The target was a bacterial PRC-barrel domain-containing protein.

Target sequence: MTHERKWQESIQVGFQVFDRDGGAEFGAVRDVCPAGRLELLVNIENGGDHCIPLDAIVDVHSEKVIVDAARLAPAVRHAIAHAHDAERPGL

Starting nanobody (VHH) binder, numbered sequentially along its chain: EVQLVESGGGLVQPGGSLTLSCAASGFTSSGVTWAWYRQAPGKKRELVAFILSSEIIGYMDSVKGRFTISRDNAKNSVYLQMNSLRAEDTAVYYCAAYHGSYGEQSWGQGTLVTVSS

Computed backbone of the complex, before any changes:
């Protein structure tokens, strides 16, 4: 207990955001709990800003936020799926 | 359905401590995110602290180091330990539980905390 520090970690602006099922980072944290809502505002690469519920977060470590993207709204999943389209044309 | 009951509020002197409790009935909580909110007279309700099912915790800046949120999943309960209380902490404190597939919110009725010298 006294050696564990799980409860000290917090999410900060600029943390990179990843899907739990793998892949490259799809975005970065832009704001934490905007207007007191239990959400993250995440800038998704090539997809703009989207709100993600905190309860979709499965882990936070090393300045990274890991989410279960399958639990996100369809529009957010669509943005994640296309975050790297400009980098990999034709896929 | 889900009901949340807060307790532990009261009158306390500046520098004092209180422990707030919130117990849920009507669900068994795995995957629940808990939060404490407060509303001072004439002000909007504000988020104080949250604890996710993954045990990730966050605090508003003005309470960091003074307040501690914790949970007891076996009792479907969340707690807020408030130390070094100040007059500005005077408010009605509400617990909230976020549950279900849509992140549905359930709210308690609130417990009054008064910090007065």
């Amino acid at each position: 207990m006294t050696h564990e520090r799980k409860w000290q970690e917090s999410i900060q602006v600029g943390f990179q955001v990843f899907d739990r099922d793998g892949g490259a980072e799809f975005g970065a944290v832009r704001d934490v709990c905007p207007a007191g809502r239990l959400e993250l505002l995440v800038n998704i690469e090539n997809g703009g800003d989207h709100c993600i519920p905190l309860d979709a977060i499965v882990d936070v470590h090393s300045e990274k936020v890991i989410v279960d993207a399958a639990r996100l709204a369809p529009a957010v999943r669509h943005a994640i799926a296309h975050a790297h389209d400009a980098e990999r044309p034709g896929l | 359905e889900v009901q949340l009951v807060e307790s532990g509020g009261g009158l306390v002197q500046p520098g004092g401590s209180l422990t707030l409790s919130c117990a849920a009935s009507g669900f068994t909580s795995s995957g629940v995110t808990w939060a404490w909110y407060r509303q001072a007279p004439g002000k909007k309700r504000e988020l104080v602290a949250f604890i996710l099912s993954s045990e990730i915790i966050g605090y508003m800046d003005s309470v960091k180091g003074r307040f501690t949120i914790s949970r007891d999943n076996a009792k479907n309960s969340v707690y807020l330990q408030m130390n070094s209380l100040r007059a500005e902490d005077t408010a009605v404190y509400y617990c909230a539980a976020y549950h279900g597939s849509y992140g549905e919110q359930s709210w308690g009725q609130g417990t009054l905390v008064t910090v007065s010298s």

None of these binders was made or assayed; all structures and effects on binding are predictions.

## Variant 1: position 100

Binder Gly100, in CDR3, had no consistent contact with the target and was changed to Tyr. Predicted affinity was higher than for the starting design, and the variant became the incumbent, the design on which further changes were made. The new ring lay against target Arg71, while the binder shifted and its Tyr98 lost contact with target Leu38. The added surface probably outweighed that loss.

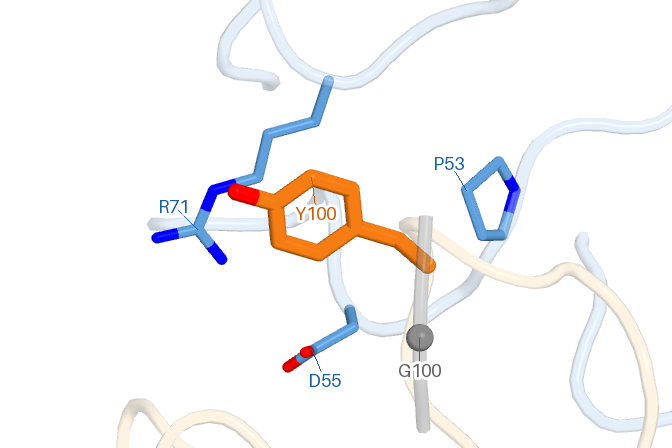
Gly100 to Tyr near target Pro53, Asp55 and Arg71, with the old binder laid onto the new pose (old residue gray, new side chain orange, target residues blue). These views use one predicted model apiece and draw its polar contacts as dashes; the text goes by what most predictions agree on, which may be fewer bonds.

## Variant 2: positions 53, 58 and 59

Three changes were made in CDR2: Ser53 to Pro, Gly58 to Met and Tyr59 to Asp. Ser53 had hydrogen-bonded to target Asp55, Gly58 had lacked a steady partner, and Tyr59 had grazed target Ser10. Together they gave a predicted gain, and all were kept. Pro53 rested against target Asp55 and Met58 against Ile11 and Val32, while contact with target Val58 passed from binder Ile56 to Ser54. Methionine's new hydrophobic packing was a plausible contributor, although its share could not be separated here.

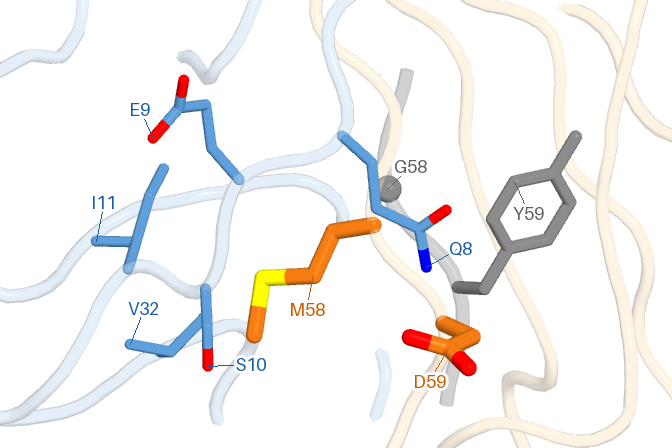
Gly58 to Met and Tyr59 to Asp, with target Gln8, Ser10, Ile11 and Val32.

## Variant 3: positions 52, 55 and 57

This variant combined Leu52 to Arg, Glu55 to Gln and Ile57 to Tyr in CDR2. The leucine had packed against target Leu54 and Ile57, the glutamate had brushed target Arg5, and the isoleucine had touched target Gln8. A large predicted loss followed, and the incumbent stayed. The binder could no longer be placed reliably. A charge beside two hydrophobic target residues may have been costly, but any of the changes could have contributed.

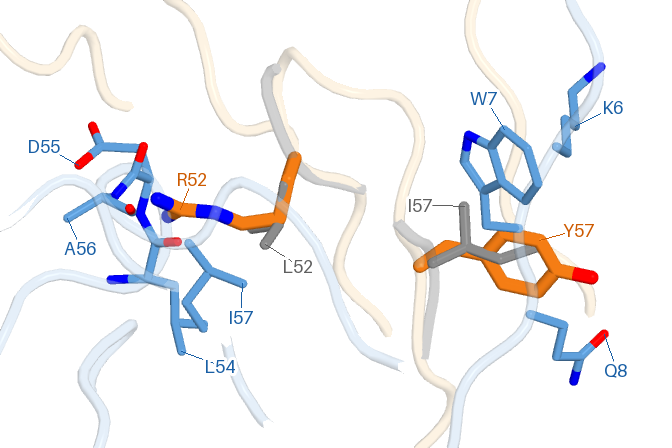
Leu52 to Arg and Ile57 to Tyr, laid onto the incumbent's pose near target Gln8, Leu54 and Ile57.

## Variant 4: positions 52, 54 and 55

CDR2 received three aromatic residues: Leu52 to Tyr, Ser54 to Phe and Glu55 to Trp. The leucine had met target Leu54 and Ile57, the serine had hydrogen-bonded to the backbone of target Ile57 and touched Val58, and the glutamate had skimmed target Arg5. Predicted affinity was far lower, and the changes were dropped. No dependable binding mode emerged, perhaps because the rings together overcrowded a loop lying close to the target.

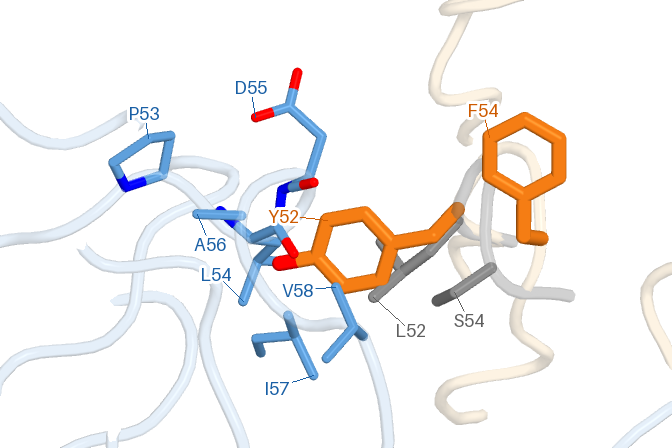
Leu52 to Tyr and Ser54 to Phe, superposed on the incumbent's pose beside target residues Pro53 through Val58.

## Variant 5: position 55

Binder Glu55, in marginal contact with target Arg5, was changed to Gly. Predicted affinity was about the same, so the incumbent remained. Glycine lightly touched target Glu4 and Arg5. Binder Ser54 lost its contacts with target Ile57 and Val58, and binder Ile56 left target Val60. Apparently neither the glutamate nor these neighboring contacts were essential.

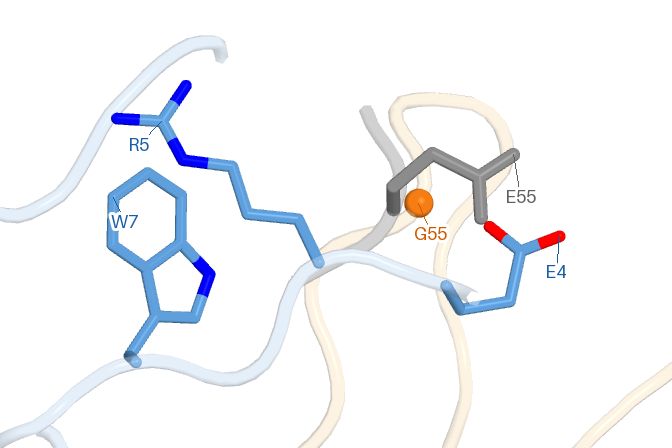
Glu55 to Gly, with target Glu4, Arg5 and Trp7.

## Variant 6: positions 35 and 58

Ala35 to Phe in CDR1 was paired with Met58 to Trp in CDR2. The alanine had sat against target Leu38, and the methionine against target Ile11 and Val32. The pair produced a large predicted loss and was discarded. The modelled complex was too uncertain to assign contacts. Both original side chains already reached the target, so there may have been no room for one or both rings.

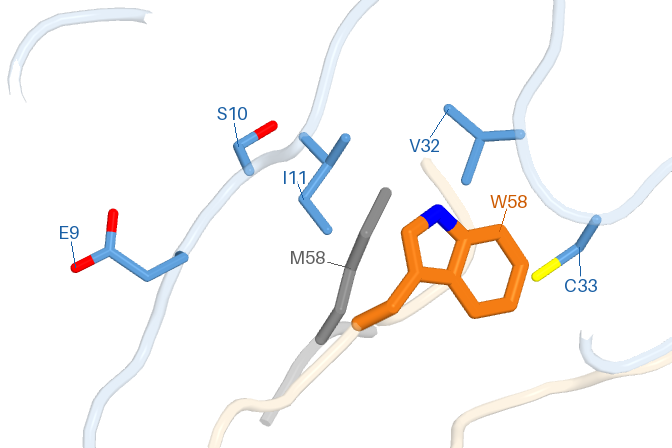
Met58 to Trp, laid onto the incumbent's pose near target Ser10, Ile11, Val32 and Cys33.

## Variant 7: positions 58 and 59

The binder changes were Met58 to Ile and Asp59 to Asn. Met58 had packed against target Ile11 and Val32, whereas Asp59 had only just reached target Gln8. The incumbent held, as predicted affinity was much lower. No trustworthy pose was found, although both changes were chemically conservative. Isoleucine's shorter, branched shape may have fitted poorly, but removal of the neighboring charge could also have mattered.

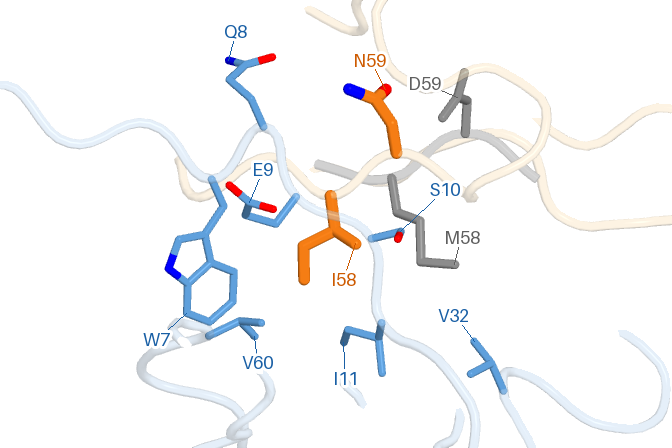
Met58 to Ile and Asp59 to Asn, with target Gln8, Ser10, Ile11 and Val32.

## Variant 8: positions 52 and 105

Leu52 to Thr in CDR2 accompanied Gln105 to Met in CDR3. The leucine had contacted target Leu54 and Ile57, and the glutamine had grazed target Leu38. The result was a predicted gain and a new incumbent. Thr52 retained only the contact with target Leu54, while Met105 packed against target Leu38. A nonpolar partner plausibly suited that leucine better than an amide did, and the smaller threonine may have eased the fit. Neither change was examined alone.

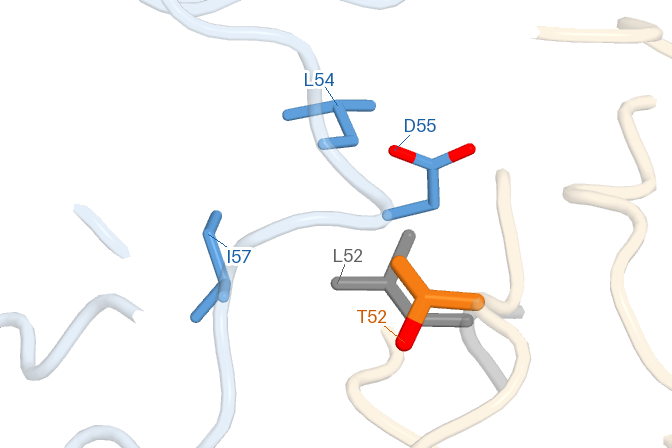
Leu52 to Thr beside target Leu54, Asp55 and Ile57.

## Variant 9: positions 58 and 98

Met58 to Asp in CDR2 was combined with Tyr98 to Ile in CDR3. In the incumbent, Met58 lay against target Ser10, Ile11 and Val32, and Tyr98 brushed target Leu38. Predicted affinity was far lower, and neither change was kept. The binder's placement became uncertain. Burying a carboxylate against hydrocarbon is generally costly, which made aspartate the likelier cause without clearing the other change.

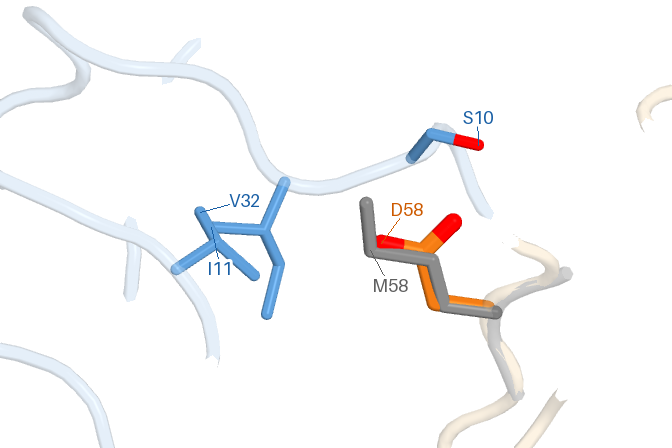
Met58 to Asp, overlaid on the incumbent's pose with target Ser10, Ile11 and Val32.

## Variant 10: position 58

Binder Met58, the partner of target Ser10, Ile11 and Val32, was changed to Leu. This alone caused a large predicted loss, so methionine stayed. Leucine touched only target Ser10, and the backbone of binder Ile57 lost its hydrogen bond to target Gln8. Hydrophobicity seemed insufficient here: the branched side chain probably could not follow methionine's longer, more flexible path.

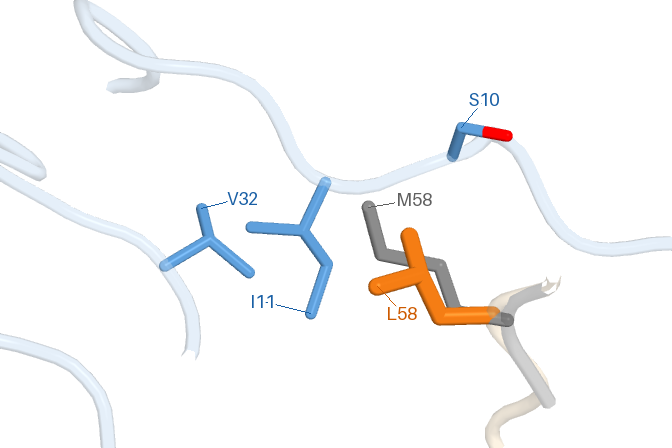
Met58 to Leu, with target Ser10, Ile11 and Val32.

## Variant 11: position 100

Tyr100 in CDR3, which by now rested against target Asp55, was changed to Arg. Predicted affinity was higher, and this variant became the incumbent. Arg100 formed a salt bridge with target Asp55, hydrogen-bonded to the backbone of target Arg71 and packed against that residue. Its long, positively charged side chain apparently suited a site offering both a carboxylate and a backbone acceptor.

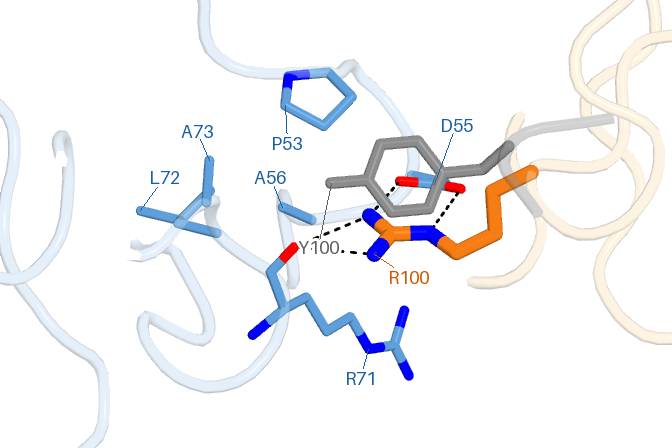
Tyr100 to Arg among target residues including Pro53, Asp55 and Arg71.

## Variant 12: position 57

Binder Ile57 in CDR2 was changed to Thr. It had packed against target Arg5 and hydrogen-bonded through its backbone to target Gln8. With predicted affinity essentially unchanged, the incumbent was retained. Threonine kept the backbone bond but gave up the packing, suggesting that contact with target Arg5 contributed little.

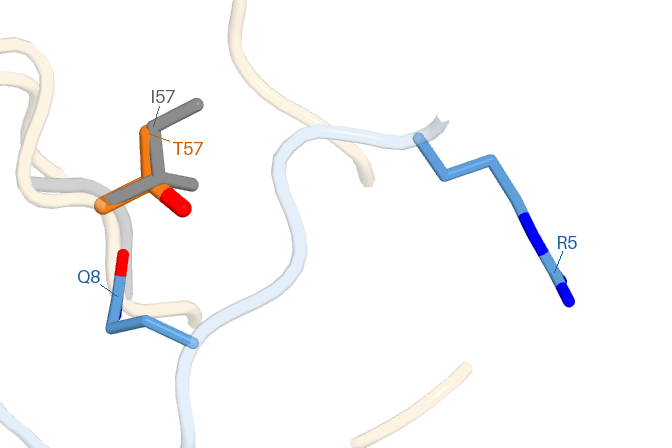
Ile57 to Thr, with target Arg5 and Gln8.

## Variant 13: position 54

Ser54 to Tyr replaced the CDR2 residue that hydrogen-bonded to the backbone of target Ile57. There was no clear predicted gain or loss, and serine stayed. Tyrosine packed against target Ile57 and Val58 instead, while binder Arg100 came near the like charge of target Arg71. The new packing may have roughly offset the lost bond and any repulsion.

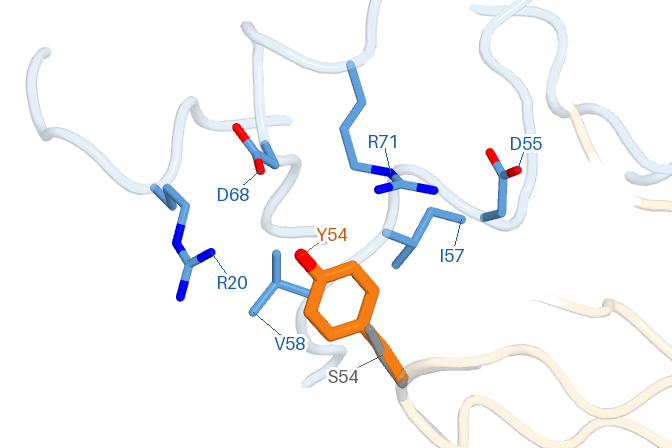
Ser54 to Tyr, with target residues including Asp55, Ile57, Val58 and Arg71.

## Variant 14: positions 33, 52 and 54

Thr33 to Tyr in CDR1 joined Thr52 to Tyr and Ser54 to Ile in CDR2. The old residues had contacted target Leu38, Leu54 and the Ile57 backbone, respectively. The predicted loss was large, leaving the incumbent in place. No convincing complex was obtained. Since position 54 had accommodated tyrosine, crowding at 33 or 52 seemed more likely, although the isoleucine's branching could not be excluded.

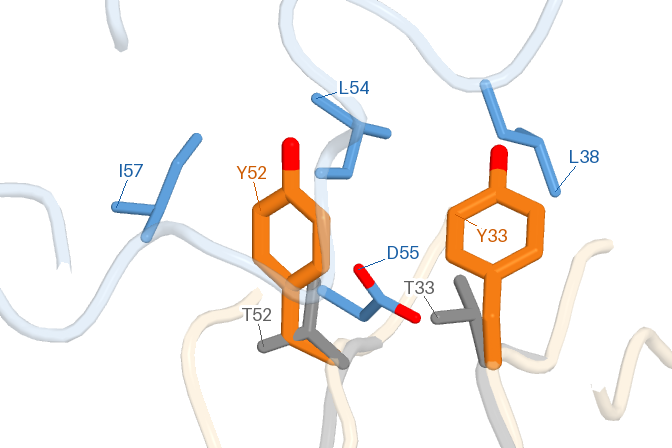
Thr52 to Tyr and Thr33 to Tyr, laid onto the incumbent's pose near target Leu38, Leu54, Asp55 and Ile57.

## Variant 15: position 50

Phe50 in CDR2, whose ring lay against target Cys33 and Leu54, was changed to Leu. Predicted affinity was much lower, and phenylalanine was retained. Leucine reached only target Leu54, which binder Met58 also touched as the pose shifted. Binder Leu47 parted from target Leu38, binder Ile56 left target Ile57, and the backbone bond to target Gln8 disappeared. The broad ring probably helped seat the whole binding face.

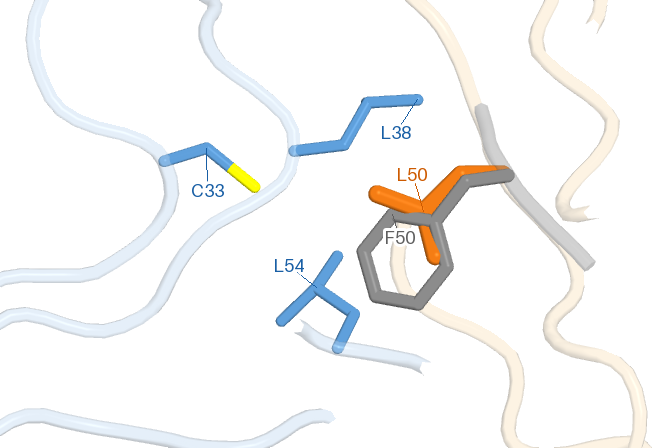
Phe50 to Leu, with target Cys33, Leu38 and Leu54.

## Variant 16: position 57

Binder Ile57, with its side chain against target Arg5 and its backbone bonded to target Gln8, was changed to Ser. Predicted affinity hardly moved, and the incumbent stood. Only the backbone bond persisted at this position, and binder Arg100 approached the positive charge of target Arg71. As with threonine, the main chain appeared to matter more than the side chain.

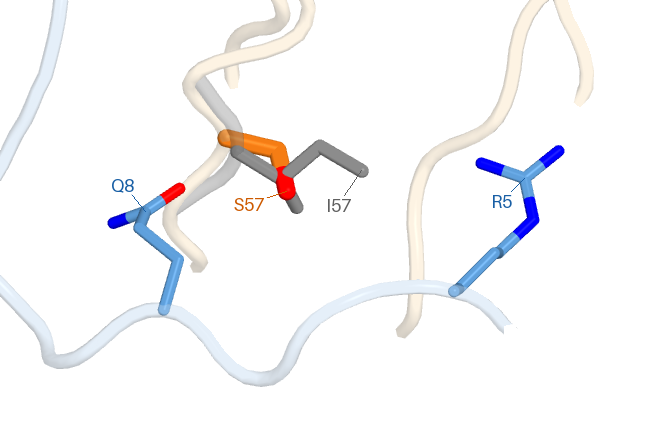
Ile57 to Ser beside target Arg5 and Gln8.

## Variant 17: position 58

Met58 to Val altered the binder residue that packed against target Ser10, Ile11 and Val32. It gave a predicted loss and was not adopted. Valine touched only target Ile11, and the pose moved. Binder Ile56, Ile57 and Met60 lost their respective contacts with target Ile57, Gln8 and Cys33. Binder Ser54 gained contact with target Val58, and binder Arg100 neared the like charge of target Arg71. Valine probably lacked the necessary reach, though the contacts did not explain why it cost less than leucine.

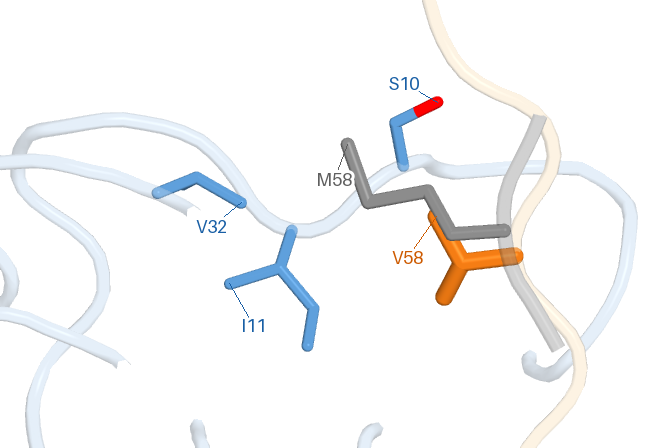
Met58 to Val, with target Ser10, Ile11 and Val32.

## What the predictions favored

Variant 11 was the best design overall, with far higher predicted affinity than the start. It carried Leu52 to Thr, Ser53 to Pro, Gly58 to Met, Tyr59 to Asp, Gly100 to Arg and Gln105 to Met.

Final sequence: EVQLVESGGGLVQPGGSLTLSCAASGFTSSGVTWAWYRQAPGKKRELVAFITPSEIIMDMDSVKGRFTISRDNAKNSVYLQMNSLRAEDTAVYYCAAYHRSYGEMSWGQGTLVTVSS

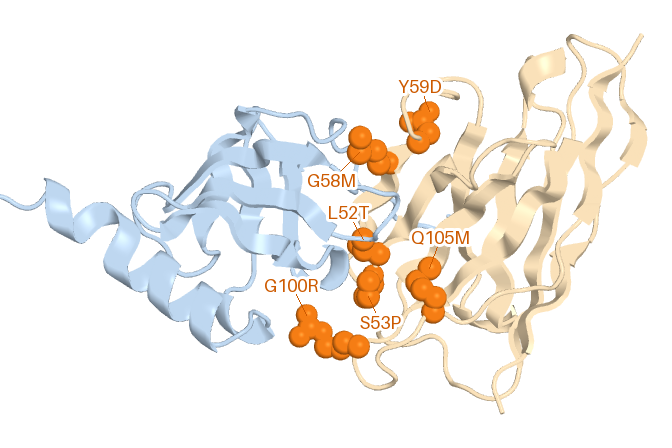
The final complex, with the target pale blue, the binder pale orange and side chains that differ from the start as orange spheres.

The predictions favored closely fitted hydrophobic contacts from CDR2. The clearest preferences were an aromatic ring at binder position 50, against target Cys33 and Leu54, and long, unbranched methionine at 58, against target Ile11 and Val32. At binder position 100, tyrosine improved on glycine, and arginine, paired with target Asp55, improved on tyrosine.

Other modelled contacts were not examined individually. Binder Thr33, Ala35, Leu47 and Met105 surrounded target Leu38, and binder Pro53 met target Asp55. From the framework, Tyr37 and Lys64 hydrogen-bonded to the target's Gly36 backbone and Ser10, respectively. Binder positions 54, 55 and 57 tolerated the single changes tried but offered no predicted gain.

The predictions argued against leucine at binder position 50 and against shorter, branched replacements for Met58. Less certainly, because those changes came in groups, they disfavored charge or large rings at 52 and 58 and added bulk at 33 and 35. Across this hydrophobic surface, side-chain shape appeared to count for more than size or hydrophobicity alone.